Engineer: The target is AraC effector-binding domain-containing protein, from the Bacteroidota/Chlorobiota group.
Target sequence: MDKQKIDSFNVIGIAIRTTNENNQAAQDIPTLWQKFMSENIIEQIPNKIDQTLYYIYTDYEKDHTKPYTTILGCKVSTLEQIPEGMTGKTIATGNYQKHIAKGNLMQGIVFEAWLKIWNSDIPRVYTADFEVYGEKTQNSTDAEVDIFIAINA
Starting binder sequence: EEALTEEEVEEAFAEAIEEYGDDPEVVRLLEVIREIARSIFAFDPSDPLFQYLLAPFQGPSAKAYRENPVIRRARRLLFLVYEARRRQ

Modelled complex:
Amino acid sequence: MDKQKIDSFNVIGIAIRTTNENNQAAQDIPTLWQKFMSENIIEQIPNKIDQTLYYIYTDYEKDHTKPYTTILGCKVSTLEQIPEGMTGKTIATGNYQKHIAKGNLMQGIVFEAWLKIWNSDIPRVYTADFEVYGEKTQNSTDAEVDIFIAINA
Amino acid sequence: EEALTEEEVEEAFAEAIEEYGDDPEVVRLLEVIREIARSIFAFDPSDPLFQYLLAPFQGPSAKAYRENPVIRRARRLLFLVYEARRRQ
């Protein structure tokens, strides 16, 4: 597993407050993805750095067992123009443990990576964690999704 | 089953929701899968975002879709629908 420092960056996207309790996230997270796709949200995000998608878990009440906010969006150069209905967020400079999910997206490689994360002794700080869907995900049967878990220095 | 039409898929979900309607959690998850199926039929398979229609089964929320046999079968049907569309 790879540790690295990531400088702060800005994201604009759509967000939902959710929890893993009572399988609420199992409904909310897919709903956020579907809204993003069906409403063509990516084309409405201004000032995108590129087309890379970020799925962000942040604003944790405590840890993954309590409410948190998820944001699906793109990295942007400025937060000065946030469209109505969207959320802007600065992800602060921090230290991360990088996890790489490799393989067929349809076979649950990202979920398998999360299972490893949950069963690991990672010194998580629960500031913001995120999944990166970039160029390496263009071939869904042989994809790489980077997952960054915020950790102590 | 690779060649199921949108109408056949909608009917399959309607039947499952009626059959398992006593379990509100199963119904909610079946409705999520059905909405994803609708998106697969509506989306242009050549769109670079097409592949992300199955993203809901990737992250931490995916556990719920793996534990129940009814939900697993619905997810498998969705996978078949996705593959058929992708090959277009």
């Amino acid at each position: 597993m790879d540790k690295q420092k990531i400088d702060s960056f800005n994201v604009i996207g759509i967000a939902i407050r959710t929890t893993n309790e009572n399988n609420q996230a199992a409904q909310d997270i897919p709903t956020l993805w579907q809204k993003f796709m069906s409403e063509n949200i990516i084309e409405q995000i201004p000032n995108k750095i590129d087309q890379t998608l970020y799925y962000i878990y942040t604003d944790y009440e405590k840890d993954h067992t309590k409410p948190y906010t998820t944001i699906l969006g793109c990295k942007v150069s400025t937060l000065e123009q946030i469209p109505e209905g969207m959320t802007g967020k600065t992800i602060a400079t921090g230290n991360y443990q990088k996890h790489i999910a490799k393989g067929n997206l349809m076979q649950g490689i990202v979920f398998e990576a999360w299972l490893k994360i949950w069963n690991s002794d990672i010194p998580r700080v629960y500031t913001a964690d995120f999944e990166v869907y970039g160029e390496k995900t263009q071939n869904s049967t042989d994809a790489e999704v980077d997952i960054f878990i915020a950790i102590n220095a | 089953e690779e060649a199921l039409t949108e109408e056949e898929v909608e009917e399959a979900f309607a039947e499952a929701i009626e059959e398992y309607g006593d379990d509100p959690e199963v119904v909610r998850l079946l409705e999520v899968i059905r909405e994803i199926a609708r998106s697969i039929f509506a989306f242009d398979p050549s769109d670079p975002l097409f592949q992300y229609l199955l993203a809901p089964f990737q992250g931490p929320s995916a556990k719920a879709y793996r534990e129940n046999p009814v939900i697993r079968r619905a997810r498998r049907l969705l996978f078949l629908v996705y593959e058929a569309r992708r090959r277009q």
The structures are computed, and each change in binding is likewise a prediction, not a measurement. The first design carries two mutations, V32→I in helix 2 and L49→R in helix 3. How does it fare?

Analyst: It ranks level with the starting design, which stays the incumbent. Binder L49 sits against target M37 and I42. R49 gives up I42 but keeps M37, hydrogen-bonds to its backbone, and adds a hydrogen bond to target N40. I32 still touches target Q27 but loses P30. A greasy contact is exchanged for polar ones, which may be why the balance hardly moves.

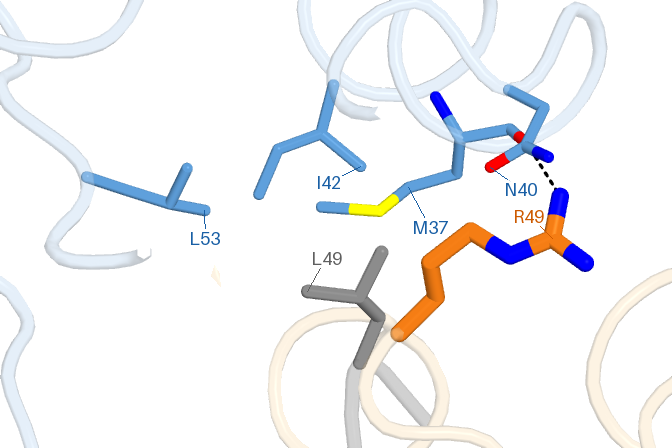
L49→R beside target M37, N40, I42 and L53, with the old side chain gray, the new one orange and the target blue. In every panel, a dashed line is a polar contact in that particular model; the text counts only contacts that most of the models share.

Engineer: Next, from the same incumbent: L29→Y and E35→S in helix 2, with G59→M in the loop before helix 4.

Analyst: This design is strongly disfavored by the calculation, and the incumbent stands. In the incumbent all three residues make only light contact: L29 with target A26 and Q27, E35 with Q34, and G59 with a group including Y57, V110 and W114. The variant's predicted placement is too uncertain to read new contacts from. One possible reason is bulk, since methionine is far larger than glycine, but the three mutations can't be separated.

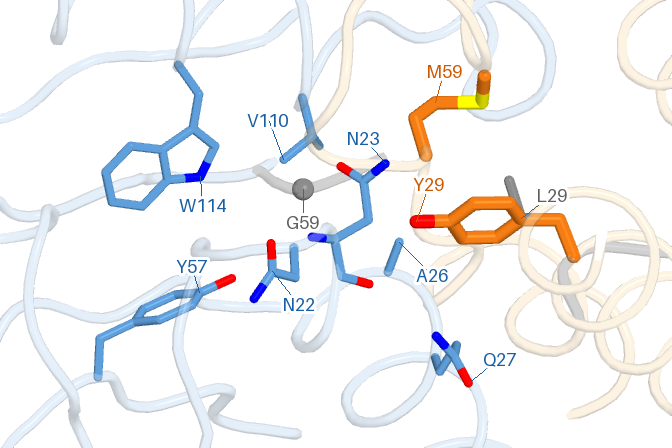
L29→Y and G59→M, laid onto the earlier design's pose, near target N22, N23, A26, Q27, Y57, V110 and W114.

Engineer: What about E25→S and V32→I in helix 2, together with Q58→A in the loop after helix 3?

Analyst: It ranks lower, so the incumbent is kept. E25 hydrogen-bonds to target N23, and S25 has no steady contact. Q58 hydrogen-bonds to the backbone of target L105, touches L105 and V110, and pairs backbone to backbone with F111. A58 keeps V110 and the F111 pairing but loses L105. I32 holds the same neighbors as V32. The likely cost is lost polar contact, at position 25, 58 or both.

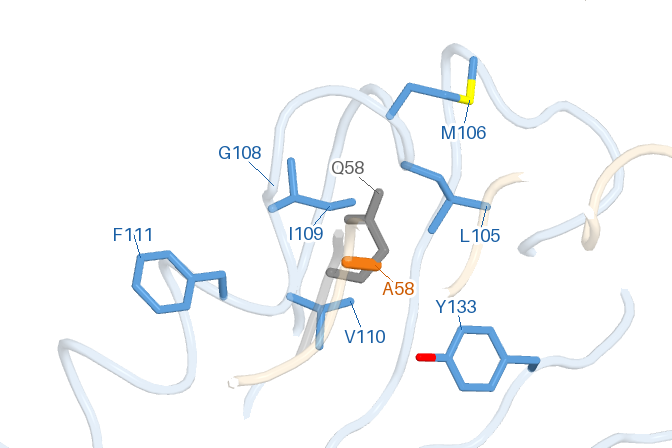
Q58→A near target L105, M106, G108, I109, V110, F111 and Y133.

Engineer: Q58→A again, this time with Y82→H in helix 5?

Analyst: Binding is predicted to be weaker, and the incumbent doesn't change. A58 now touches only target V110; the hydrogen bond to L105 and the backbone pairing with F111 are both gone. H82 still rests against target M106, as Y82 does. Nearby, binder S61 loses target I29 and K63 loses F111. Alanine's side chain can't hydrogen-bond, which probably contributes, though histidine's share is unknown.

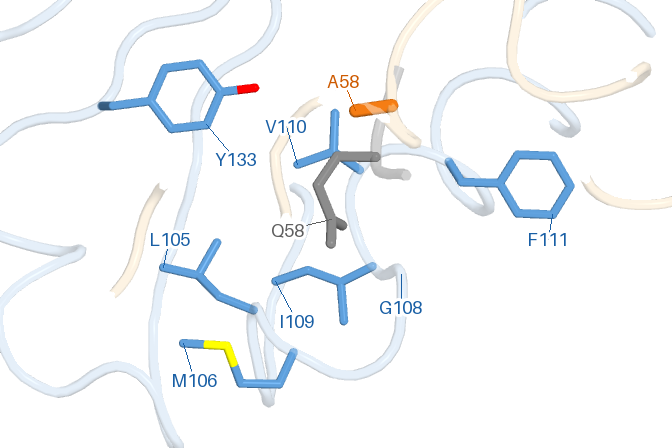
Q58→A, in the design that also carries Y82→H, near target L105, M106, G108, I109, V110, F111 and Y133.

Engineer: Three mutations at the end of helix 3 and just beyond it: Y52→R, A55→V and P56→A.

Analyst: The calculation disfavors this one, and the incumbent remains. Y52 lies among target W33, M37, L53 and Y133 and hydrogen-bonds to T137. R52 keeps L53 and the T137 bond and gains one to the backbone of G134, but loses W33, M37 and Y133. V55 holds W33 and adds Y133, while A56 keeps P30 and W33. Trading an aromatic ring for a charge among apolar neighbors may hurt, but the set doesn't isolate it.

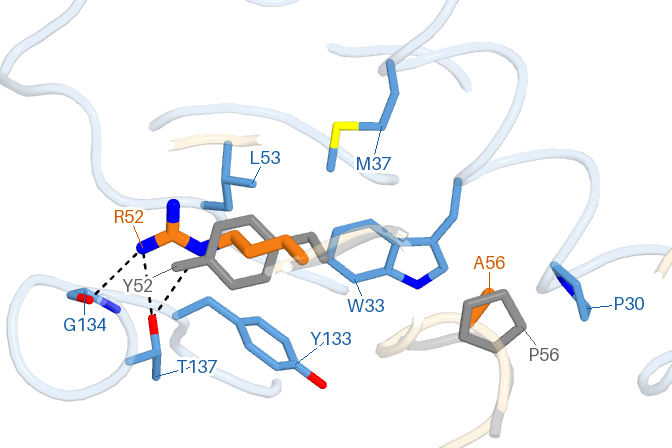
Y52→R and P56→A near target P30, W33, M37, L53, Y133, G134 and T137.

Engineer: Now F50→L in helix 3 and Y82→W in helix 5.

Analyst: It ranks much lower, and the incumbent holds its place. The contacts don't explain why. F50 has no steady contact with the target, and L50 just grazes M37. W82 stays against target M106, as Y82 does, and binder L29 even gains A26. The cause could lie within the binder itself, but nothing here shows that.

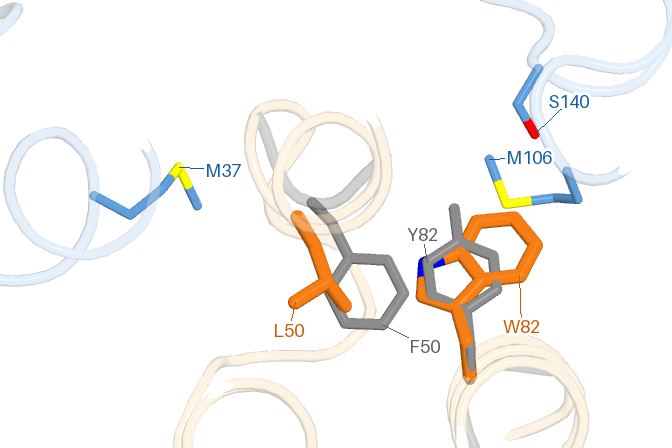
F50→L and Y82→W near target M37, M106 and S140.

Engineer: The next design combines R28→A in helix 2 with L49→R and Q51→R in helix 3.

Analyst: This one is predicted to bind more tightly, and it becomes the incumbent. A28 still touches target Q27 despite its shorter side chain. R49 again swaps I42 for N40 and hydrogen-bonds to the backbone of M37. R51 keeps its hydrogen bond to the backbone of T137 and its contact with Q138, but leaves S140. Arginine seems to suit this polar edge. Still, L49→R made no clear difference alongside V32→I, so the gain belongs to the set.

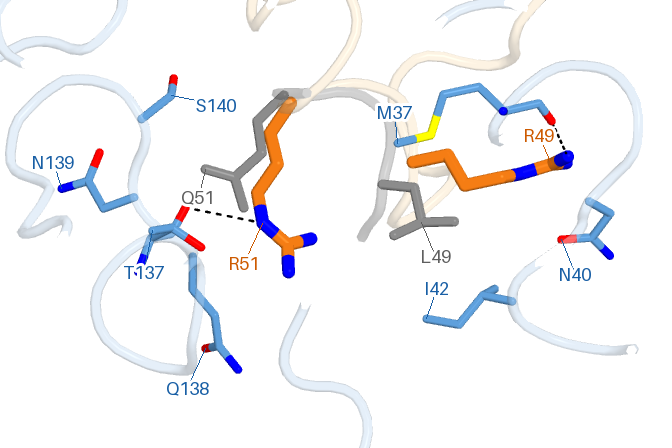
L49→R and Q51→R near target M37, N40, I42, T137, Q138, N139 and S140.

Engineer: Starting from that new incumbent: R49→Y in helix 3, P56→M in the loop and P60→I at the start of helix 4.

Analyst: Predicted binding weakens sharply, so the incumbent stays. Y49 loses N40 and the bond to M37's backbone, though it regains I42 and hydrogen-bonds to target Q51. M56 keeps P30 and W33 and adds Q34. P60 sits against target Y57, W114 and W118, whereas I60 has no steady contact. The whole binder also shifts, and Q58 loses its backbone pairing with F111. Losing the aromatic pocket at position 60 is a plausible cause, but not an isolated one.

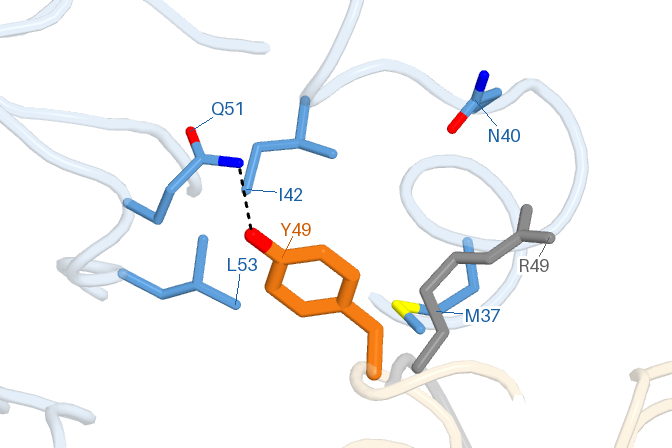
R49→Y near target M37, N40, I42, Q51 and L53.

Engineer: S39→M in helix 2 and A55→L in helix 3?

Analyst: The design ranks higher and takes over as the incumbent. S39 hydrogen-bonds to target Q34; M39 gives that up and lies against Q34, M37 and S38. L55 keeps A55's contact with W33 and reaches Y133 too. Elsewhere, binder F79 and E83 gain target M106, while Y52 loses W33. Larger apolar side chains probably suit these apolar and aromatic neighbors, though the two mutations share the credit.

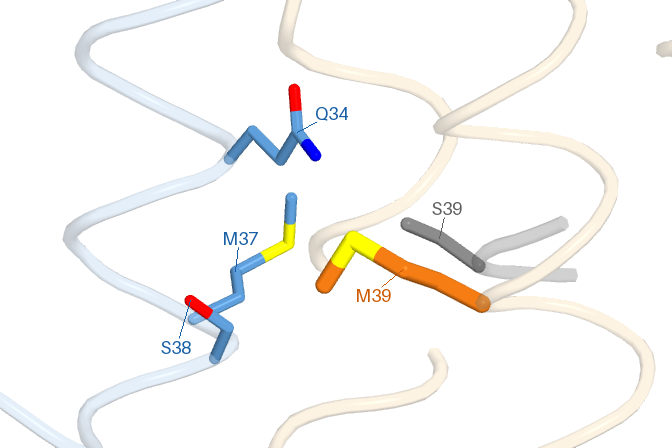
S39→M near target Q34, M37 and S38.

Engineer: On the updated incumbent, V32→I returns, now with Q58→T.

Analyst: It is predicted to bind more weakly, and the incumbent is retained. T58 still touches L105 and pairs with F111 through the backbone, but it loses the side-chain hydrogen bond to L105's backbone and the contact with V110. I32 gains Q27 and a backbone hydrogen bond to Q34, and R49 now bonds to N40. Those gains don't make up the difference. Threonine is shorter than glutamine, which may be why the L105 bond is lost.

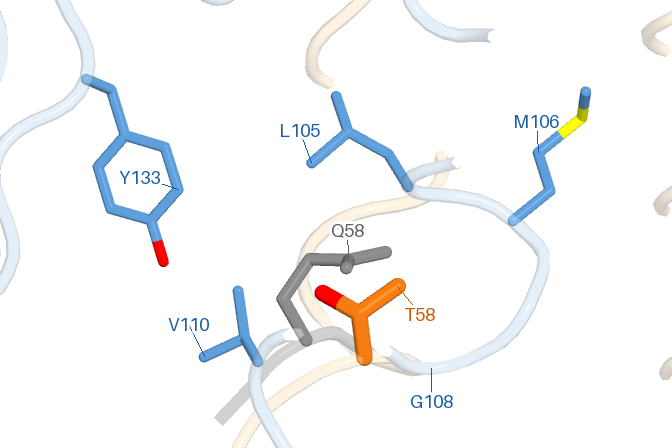
Q58→T near target L105, M106, G108, V110 and Y133.

Engineer: Two phenylalanines change next: F57→Y in the loop and F79→V in helix 5.

Analyst: The calculation disfavors the pair, leaving the incumbent in place. F57 touches target P30, and Y57 has no steady contact. F79 rests on target M106, which the smaller V79 only grazes. Binder Q58 loses its packing against L105, and Y65 loses P30. R51 and Y52 do pick up contacts with T137 and W33. Reduced apolar contact is a reasonable explanation, without saying which mutation matters more.

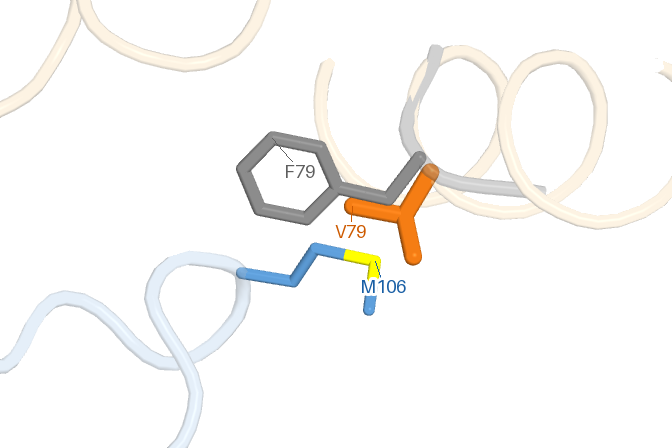
F79→V near target M106.

Engineer: Then E25→Q in helix 2, Q58→T in the loop and S61→A in helix 4.

Analyst: It ranks far lower, and the incumbent is unchanged. Q25 gains a hydrogen bond to target N23, where E25 made only light contact. T58 keeps V110 but loses L105 and the backbone pairing with F111. A61 moves from target I29 to A26. The lost bonds around position 58 are the likeliest cost, though S61→A could add to it.

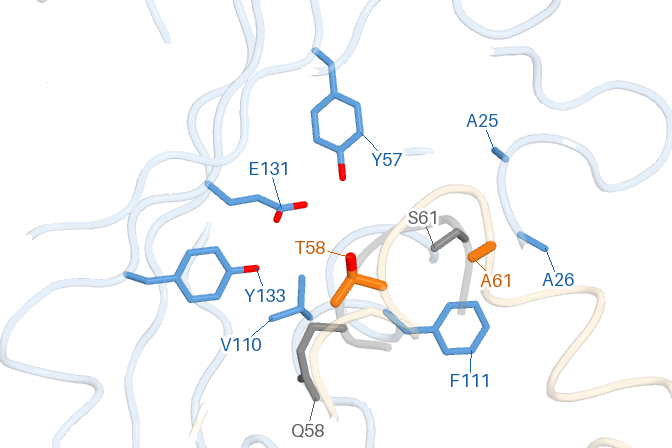
Q58→T and S61→A near target A25, A26, Y57, V110, F111, E131 and Y133.

Engineer: How does V32→I do alongside Y82→F in helix 5?

Analyst: There is no clear change in rank, so the incumbent carries on. I32 keeps target P30 and adds Q27. F82 grazes S140 just as Y82 does. Valine and isoleucine are both apolar and close in size, which fits the small effect.

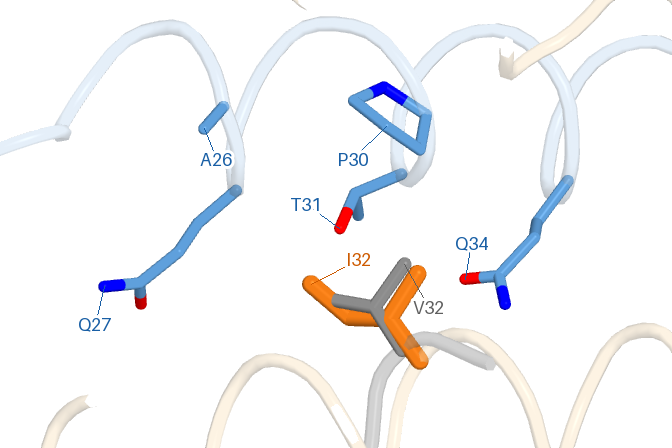
V32→I near target A26, Q27, P30, T31 and Q34.

Engineer: Two neighbors in helix 5: Y82→H and E83→Y.

Analyst: Predicted binding is much weaker, and the incumbent stays. H82 loses the light touch on S140, and Y83 loses E83's contact with target M106. Binder L54 also leaves M106, and E35 leaves Q34. The losses around M106 may account for part of the drop, but the two mutations can't be told apart.

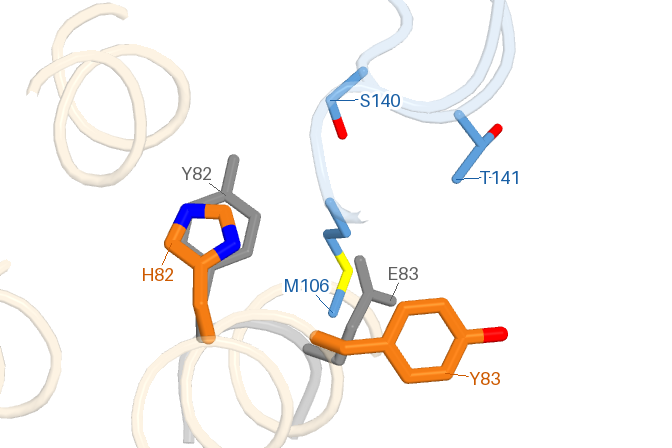
Y82→H and E83→Y near target M106, S140 and T141.

Engineer: And V32→I with Y52→R in helix 3 and K63→R in helix 4?

Analyst: It scarcely differs from the incumbent in rank and isn't carried forward. R52 keeps target L53 but loses M37. I32 touches Q27 instead of P30. R63 stays against F111, as K63 does, and both carry a positive charge. Here Y52 has already lost W33, so arginine may have less to give up than it did earlier.

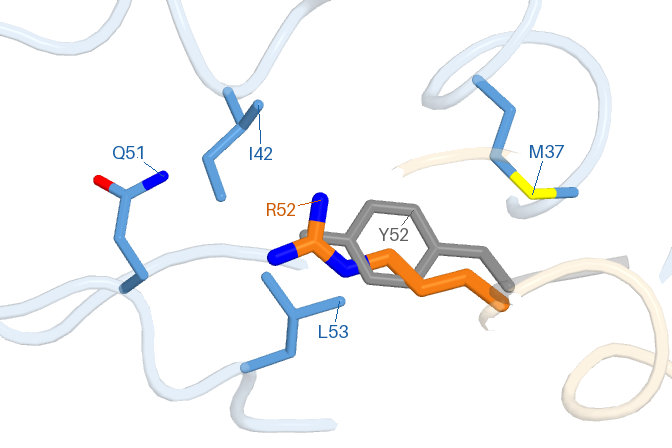
Y52→R near target M37, I42, Q51 and L53.

Engineer: Which design stands as the overall best, and what does this target want from a binder?

Analyst: The best is the design with S39→M and A55→L added to R28→A, L49→R and Q51→R. It is predicted to bind more tightly than the start.
Final binder sequence: EEALTEEEVEEAFAEAIEEYGDDPEVVALLEVIREIARMIFAFDPSDPRFRYLLLPFQGPSAKAYRENPVIRRARRLLFLVYEARRRQ

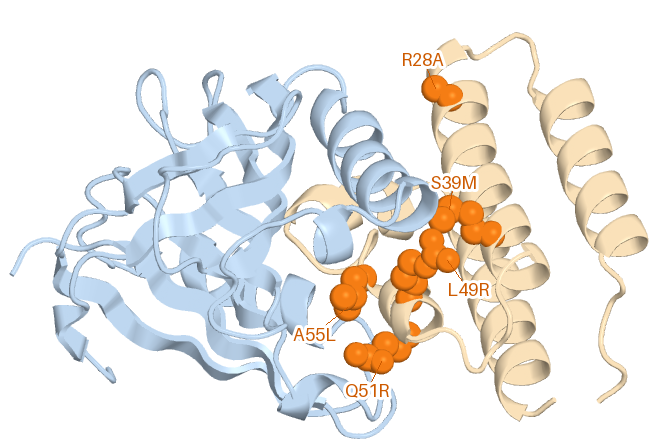
The whole final complex, with the target pale blue, the binder pale orange and the side chains that differ from the start as orange spheres.

Analyst: The predictions favor apolar bulk at binder positions 39 and 55, facing target M37, W33 and Y133. They favor arginine at 49 and 51, along the polar edge at N40 and Q138, though only as part of a set.

Keep Q58: alanine and threonine each appear twice, always in designs that rank lower, and always without the bond to L105. Keep P60 against Y57, W114 and W118, and F79 against M106; each was changed only once, in company, and contact was lost or reduced.

Position 32 accepts valine or isoleucine. Position 82 seems to tolerate phenylalanine, while histidine and tryptophan appear only in lower-ranked designs. Arginine at 52 has a mixed record. Be wary of changing P56, since both replacements sit in lower-ranked sets even though their contacts survive.

Y65, against A26 and P30, and R66, with its salt bridge to E112, were never varied, so their importance is inferred from contacts alone.